# Minibinder variants against 8-oxo-dGTP diphosphatase

The target is 8-oxo-dGTP diphosphatase from Actinomycetes.

Target sequence: MAKVVVGAAIVRDGAVLAAQRSYPHQLAGYWELPGGQVEPGESEKDALRRECREELAVDVHIGHHLGGTDLPGGSLLRIYAATLTDPAREPVALEHAALRWVTGDALDDVDWLPGDRVLLPRLRTLIGSDPDAGPSATGLDVDPAGTAANITRTNQQRPGG

Starting binder: PPPPVTPEDQAEFDRLMAAIKDHYEFQGGGLGANPELVRRMDAALARYRRLGWTELAPQILMLFQVFQR

This is the structural model for those sequences.
Amino acid sequence: MAKVVVGAAIVRDGAVLAAQRSYPHQLAGYWELPGGQVEPGESEKDALRRECREELAVDVHIGHHLGGTDLPGGSLLRIYAATLTDPAREPVALEHAALRWVTGDALDDVDWLPGDRVLLPRLRTLIGSDPDAGPSATGLDVDPAGTAANITRTNQQRPGG
Amino acid sequence: PPPPVTPEDQAEFDRLMAAIKDHYEFQGGGLGANPELVRRMDAALARYRRLGWTELAPQILMLFQVFQR
């Protein structure tokens, strides 16, 4: 009965997308990173792409595993960094009561579900580590000796989608 | 400061966690079909919040993150 629950930390412009639960009543009003259970035969990243389409009507690029929380019964919450494939496409709350782009300064003020709250330090680092880093979407990389050395990891890496 | 969690409250918490897991394992679906468990759980959550016990309610909520997500 152990399950894997995945969530996407979708970052845009120094903020992460939080989604407010509408059900069940015990969770209603708390905020989470959007996502859901991995289905049989599905990879974790494919589950996140599916959930983001179903819950938010967006496509996402799933990046690195950001961290996780142990859940009861040996289950896991696993959170991945993510970006919108099309940054101009605004997510839509198809299942949640509300959506909110939360800046690092506001992270502690959101009433996160407990499994997601454990990740706040990692979320703060993800969205605050370099204003231009967005994702490595700045990966102009290069890697040789670490690359790039003077790679300042600029923000020109966002291909727009 | 919050009073300490008593052994009696800990035992009730453990029974409640087990009952929630059993509901989902053997019945499936939402808890609406088990209204007594819902009442016990809501009462426990309210009690823990009122007493300032910050460690027990999150564990119940995380169990829902497993089963209701």

All structures and effects on binding are computed estimates, and none has been tested experimentally.

## Binder helix 3 and the target surface around Pro114

Compared with the starting binder, which is the initial working design, the design carrying E25D and L61V shows no change in predicted affinity. The shorter Val61 loses target Leu27 but still meets Tyr30 and Pro114, which apparently suffices. Binder residue 25 only grazes target Met1 in either form. Neither mutation is kept.

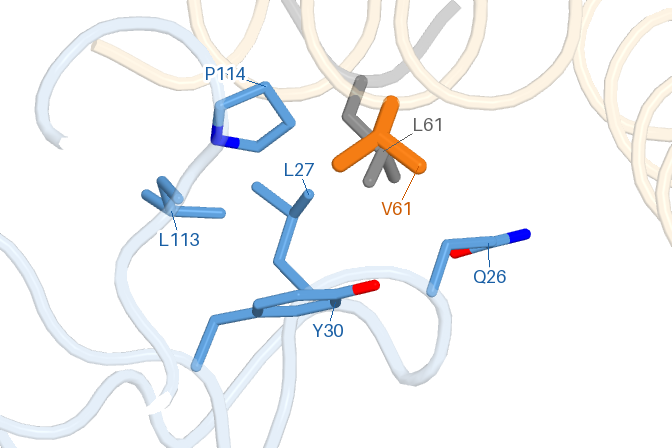
L61V near target Leu27, Tyr30 and Pro114, with the old side chain gray, the new one orange and target residues blue. Throughout, dashed lines are the polar contacts of just the one model drawn; the text follows the consensus of the predictions, so the two can differ.

For the V38L and Q65I design, predicted affinity falls, and both are dropped. Binder Val38 is peripheral, whereas Gln65 hydrogen-bonds to target Asp116 and the Gly115 backbone. An isoleucine side chain cannot make these bonds, but the complex is not modeled reliably, so the cause is uncertain.

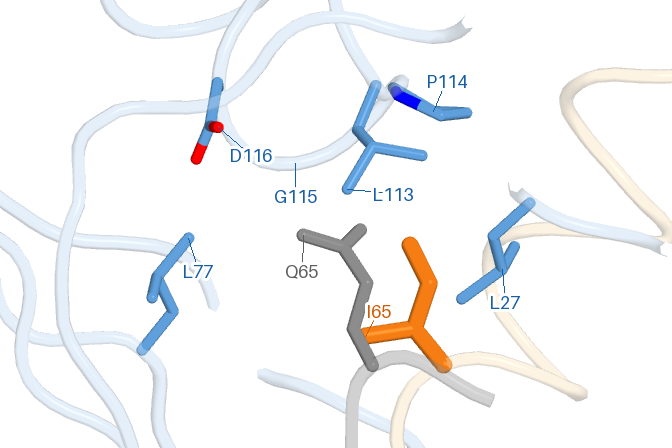
Q65I near target Leu113, Gly115 and Asp116.

P58W with F67L has no expected effect on affinity and is not retained. Binder Trp58 extends from target Pro114 to Arg117, and Leu67 preserves the contact with target Lys3, while binder Asp42 loses target His25. The added bulk at 58 brings no evident net benefit.

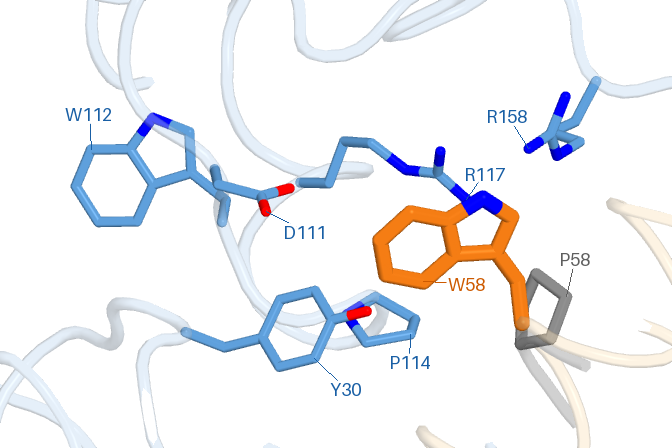
P58W near target Pro114 and Arg117.

Against the working design, the binder carrying F64H and V66I shows unchanged predicted affinity. Its His64 keeps the phenylalanine's contacts with target Pro24, Gln26 and Leu27 and adds a hydrogen bond to Gln26. Binder Ile66 holds target Leu71 and Gln37 but loses Lys3 and Ser75. These changes may offset each other, and the starting binder stays.

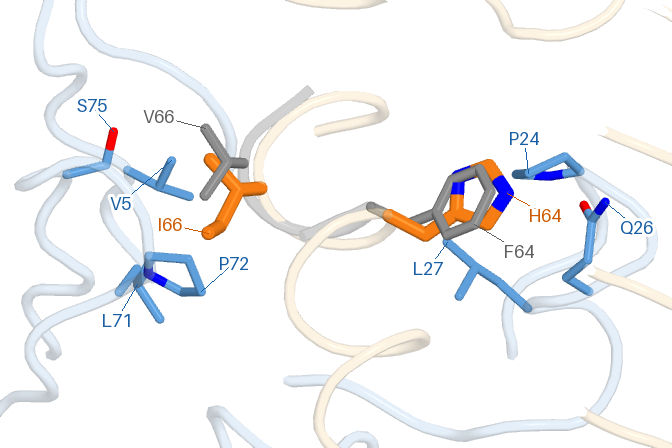
F64H and V66I near target Pro24, Gln26, Leu71 and Ser75.

For M41R with M62Y, computed affinity falls, and neither is kept. Binder Met41 lies against target Gln26, and Met62 against target Leu71, Pro72 and Pro114. A rigid tyrosine may fit that nonpolar patch poorly, but no dependable model of the complex supports this, and Arg41 could also contribute.

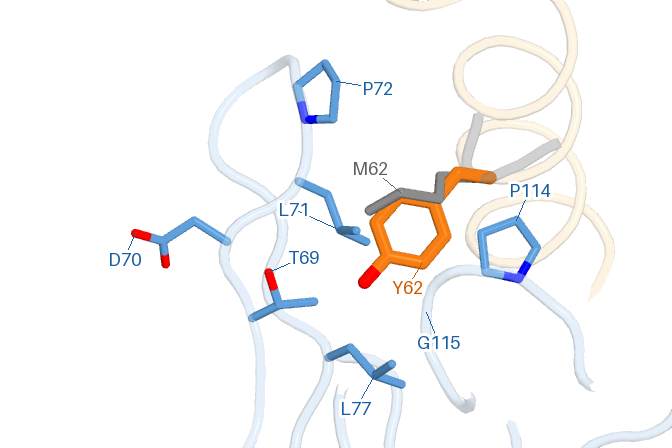
M62Y near target Leu71, Pro72 and Pro114.

## The binder's C-terminal end and the target loop around Pro24

The predicted effect of V38N with F67Y is strongly beneficial, and this becomes the working design. The direct contacts do not explain it: binder Tyr67 rests on target Lys3 as phenylalanine did, and Asn38 only brushes target Gln26. Elsewhere, binder Leu31, Met62 and Gln68 gain target Pro24, Gly115 and Leu27, respectively, suggesting a subtle resettling.

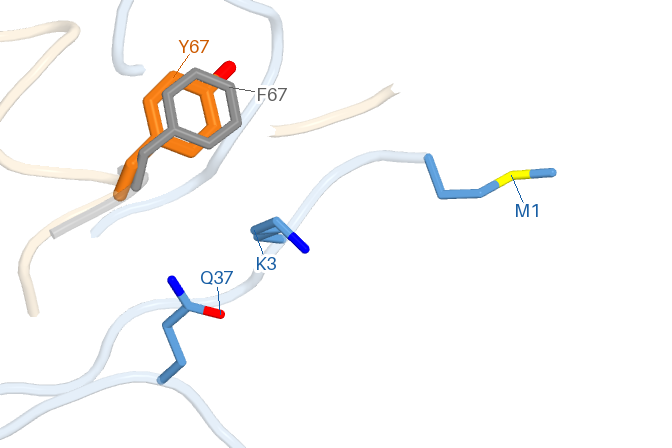
F67Y near target Met1, Lys3 and Gln37.

Relative to this working design, the binder carrying K21Q, P58F, M62L and R69E shows a large loss of predicted affinity and is discarded. Binder Arg69 forms salt bridges with target Glu32 and Asp116; glutamate, plausibly repelled by them, finds no stable partner. Binder Leu62 loses target Pro72 and Gly115, and the whole binder shifts. Its residues 21 and 58 keep their partners, making 62 and 69 the likelier causes.

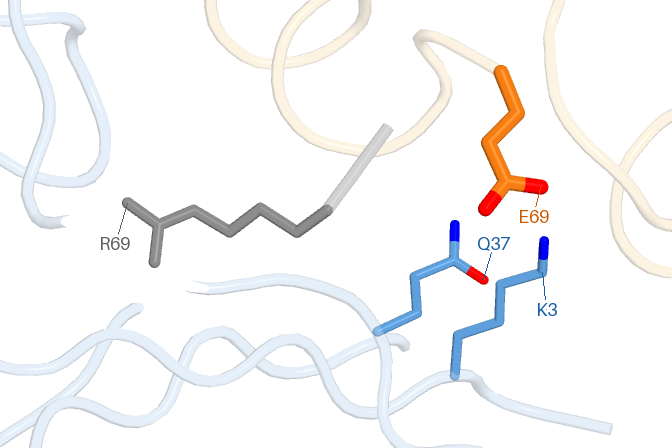
R69E with target Lys3 and Gln37, the old binder superposed on the new pose.

For the L31V, L63V, Y67S and Q68W design, modeled affinity falls, and the set is dropped. Binder Val31 and Ser67 appear too short to hold target Pro24 and Lys3, respectively. Binder Val63 still touches target Pro72, while Trp68 trades target Leu27 for Tyr23.

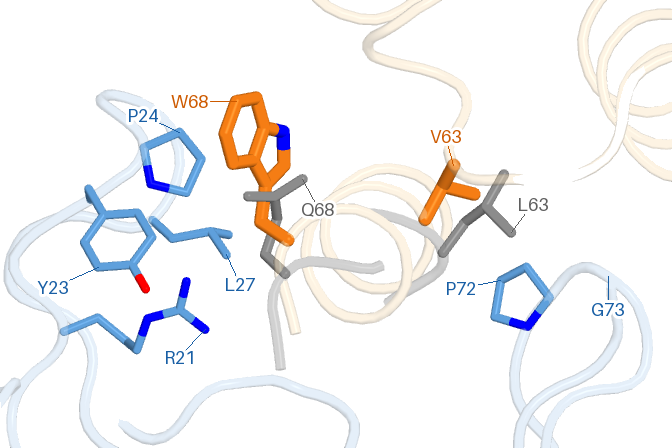
Q68W and L63V near target Arg21, Tyr23, Pro24 and Pro72.

The expected effect of Q59M with Y67N is strongly detrimental, so neither is adopted. Binder Asn67 replaces ring packing against target Lys3 with a hydrogen bond, which may be worth little where water competes. Binder Met59 settles on target Pro72 as Met62 loses it, so competition between the methionines is another possibility.

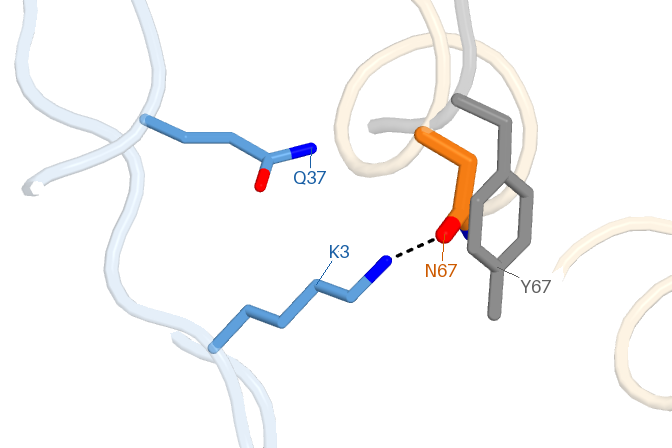
Y67N near target Lys3 and Gln37, the old binder superposed on the new pose.

Compared with the working design, the binder carrying L31V, N38R, D42E and Q68M loses predicted affinity and is set aside. Its Val31 and Arg38 make no lasting contact, and its Glu42 keeps target Gln26 but loses His25. Binder Met68 gives up target Leu27 and the backbone hydrogen bond to Arg21. Together these suggest a looser hold on the target loop.

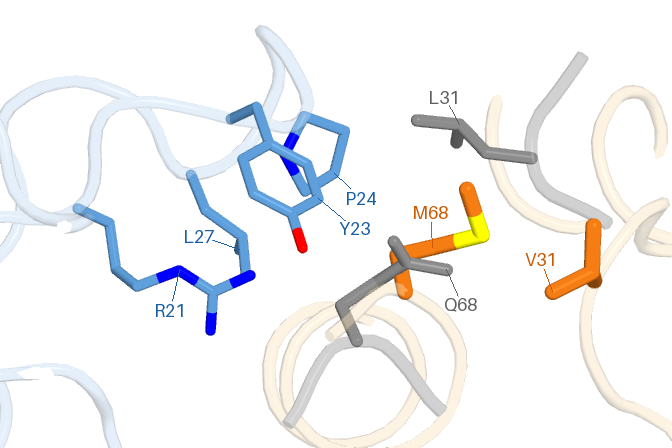
Q68M and L31V near target Arg21, Pro24 and Leu27.

For E25D, D42G, R49L and F64L together, predicted affinity falls, and the working design stands. Binder Gly42 has no side chain to hydrogen-bond with target His25 and Gln26, and may also destabilize helix 2. Binder Leu64 loses target Pro24, and Leu49 has no stable partner. A new hydrogen bond from binder Asp25 to the target Met1 backbone apparently does not compensate.

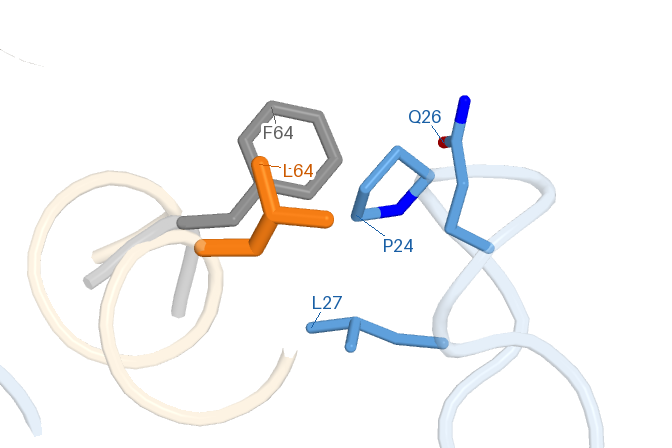
F64L near target Pro24, Gln26 and Leu27, the old binder superposed on the new pose.

## Target Glu32, Asp116 and their surroundings

The computed effect of M41V with Q65E is strongly beneficial, and both enter the working design. Binder Val41 largely withdraws from target Gln26, to which binder Asn38 now hydrogen-bonds. Binder Glu65 keeps target Leu113 and gains a hydrogen bond to the Gly115 backbone, while the binder's Tyr67 backbone bonds to target Gln37. These bonds may help, but Glu65 also sits near the like-charged target Asp116, so the contacts explain the gain only partly.

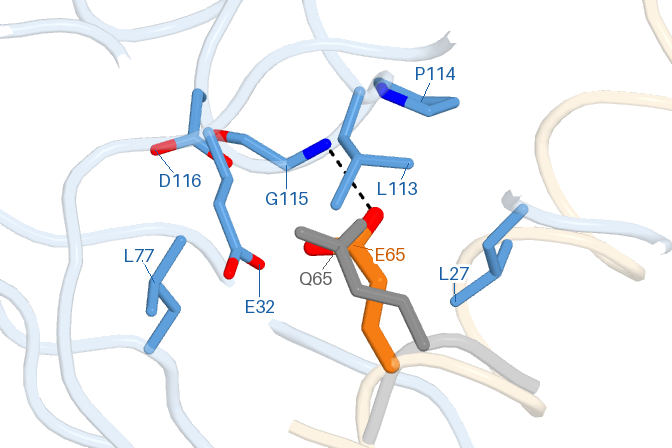
Q65E near target Leu113, Gly115 and Asp116.

Against the updated working design, the binder carrying P58F and L61M shows no change in expected affinity and is not carried forward. Its Phe58 still meets target Pro114, and its Met61 covers target Leu27, Tyr30 and Pro114 as leucine did. This surface seems to accept several nonpolar shapes.

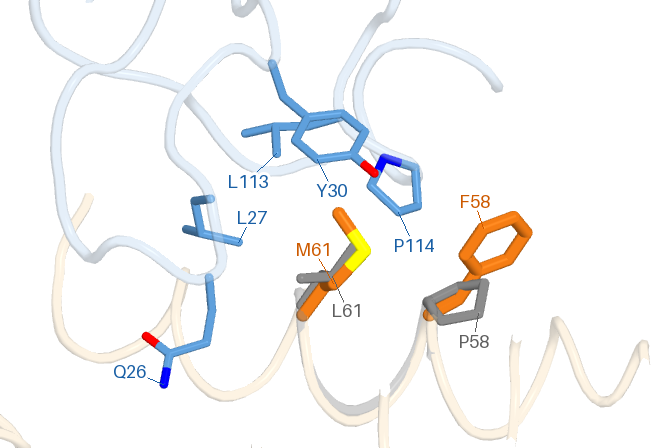
L61M and P58F near target Leu27, Tyr30 and Pro114.

For the M62T and R69Y design, predicted affinity falls sharply, and both are dropped. The binder's short Thr62 keeps target Leu71 but loses Pro72 and Pro114. Binder Tyr69 lies against target Val5, Glu32, Gly35 and Gly36 but cannot form arginine's salt bridges. Either loss could be responsible.

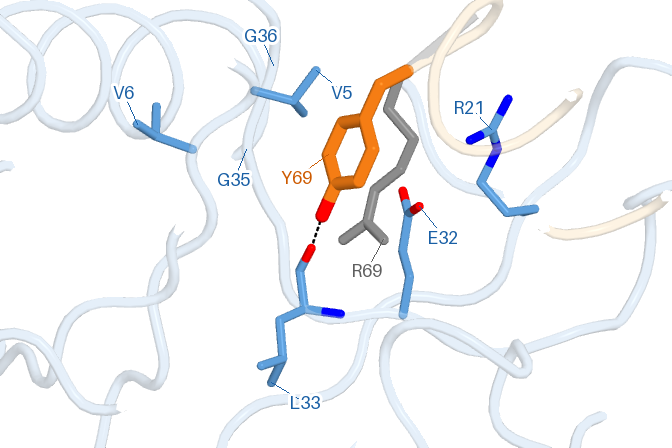
R69Y near target Val5, Glu32, Gly35 and Gly36.

The modeled effect of I20M, L31F, E65Q and Q68I is detrimental, and none is kept. The local contacts do not explain this: binder Phe31 spreads over target Tyr23 through Gln26, Gln65 hydrogen-bonds to target Asp116, and Ile68 adds target Tyr23. Binder Met20 stays off the interface. Indirect losses may matter, since binder Asn38 loses its bond to target Gln26, and Tyr67 releases target Lys3 and Gln37.

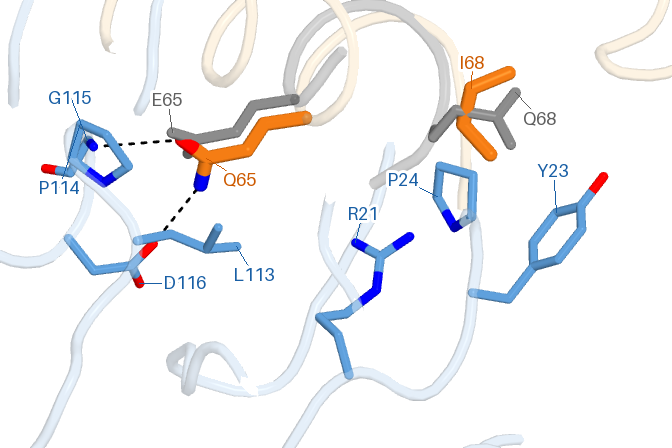
E65Q and Q68I near target Tyr23, Pro24, Gly115 and Asp116.

Compared with the working design, the binder carrying E65K and Q68V shows similar predicted affinity and is not retained. Its Lys65 forms salt bridges with target Glu32 and Asp116, and its Val68 adds target Tyr23. However, residue 65 leaves target Leu113 and Gly115, and binder Arg69 loses target Val5 and Leu33, perhaps because both cations compete for one acidic site.

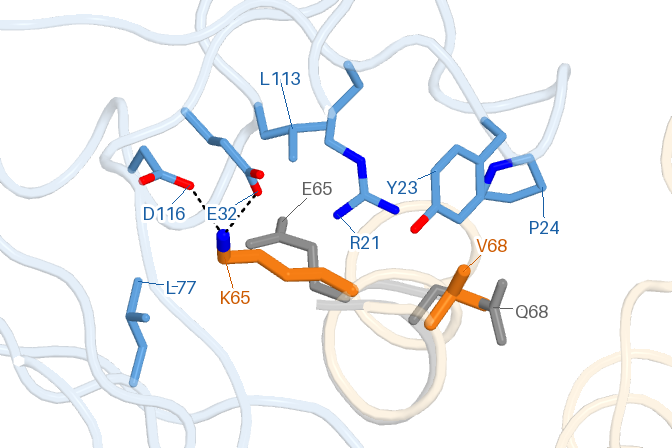
E65K and Q68V near target Tyr23, Glu32 and Asp116.

For the P58D, E65L, Q68F and R69S design, predicted affinity rises, and it becomes the working design. Binder Asp58 keeps target Pro114 and adds a salt bridge to Arg117. Binder Leu65 turns to target Leu71, and Phe68 covers target Tyr23 as well as Pro24. Binder Ser69 retains only target Val5. Losing arginine's salt bridges may be affordable because the negative charge at 65 leaves too, although no mutation is tested alone.

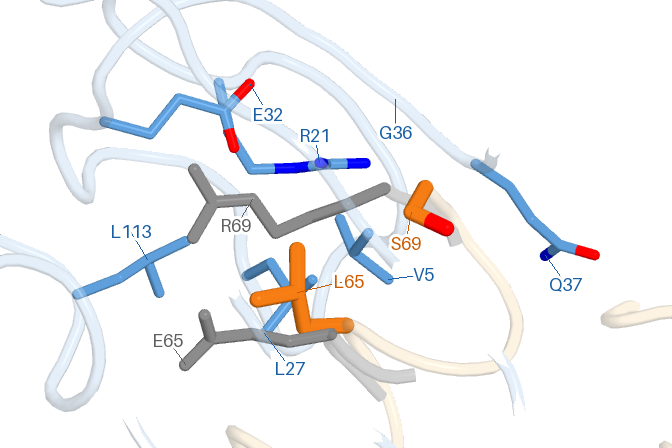
R69S and E65L near target Val5, Glu32 and Leu113.

## The interface as a whole

This last design is the best overall, with far higher predicted affinity than the start. It carries V38N, M41V, P58D, Q65L, F67Y, Q68F and R69S.

Final binder: PPPPVTPEDQAEFDRLMAAIKDHYEFQGGGLGANPELNRRVDAALARYRRLGWTELADQILMLFLVYFS

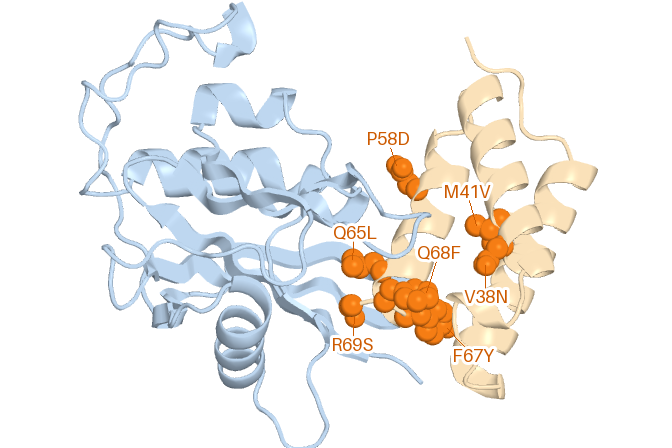
The final complex, with the target pale blue, the binder pale orange and side chains that differ from the start as orange spheres.

The predictions favor a largely nonpolar face on binder helix 3, although combined mutations make each preference an inference. Binder Met62 spans target Leu71, Pro72 and Pro114, and every design replacing it fares worse. Around it, the favored binder has an aliphatic residue or methionine at 61 against target Tyr30 and Pro114, a ring at 64 against target Gln26 and Leu27, and valine or isoleucine at 66 against target Leu71.

At the edges, the models favor binder Asn38 together with Tyr67, Asp42 beside target His25, and Asp58 beside target Arg117. They also favor binder Leu31 and Phe68 over target Tyr23 and Pro24, with the backbone at 68 bonded to target Arg21. Binder positions 65 and 69 are best considered together: glutamate with arginine does well, and leucine with serine occurs in the best design, so salt bridges to target Glu32 and Asp116 appear dispensable. The predictions disfavor designs that shorten binder residue 31, put glycine at 42, place a small polar residue at 67 or introduce an acid at 69.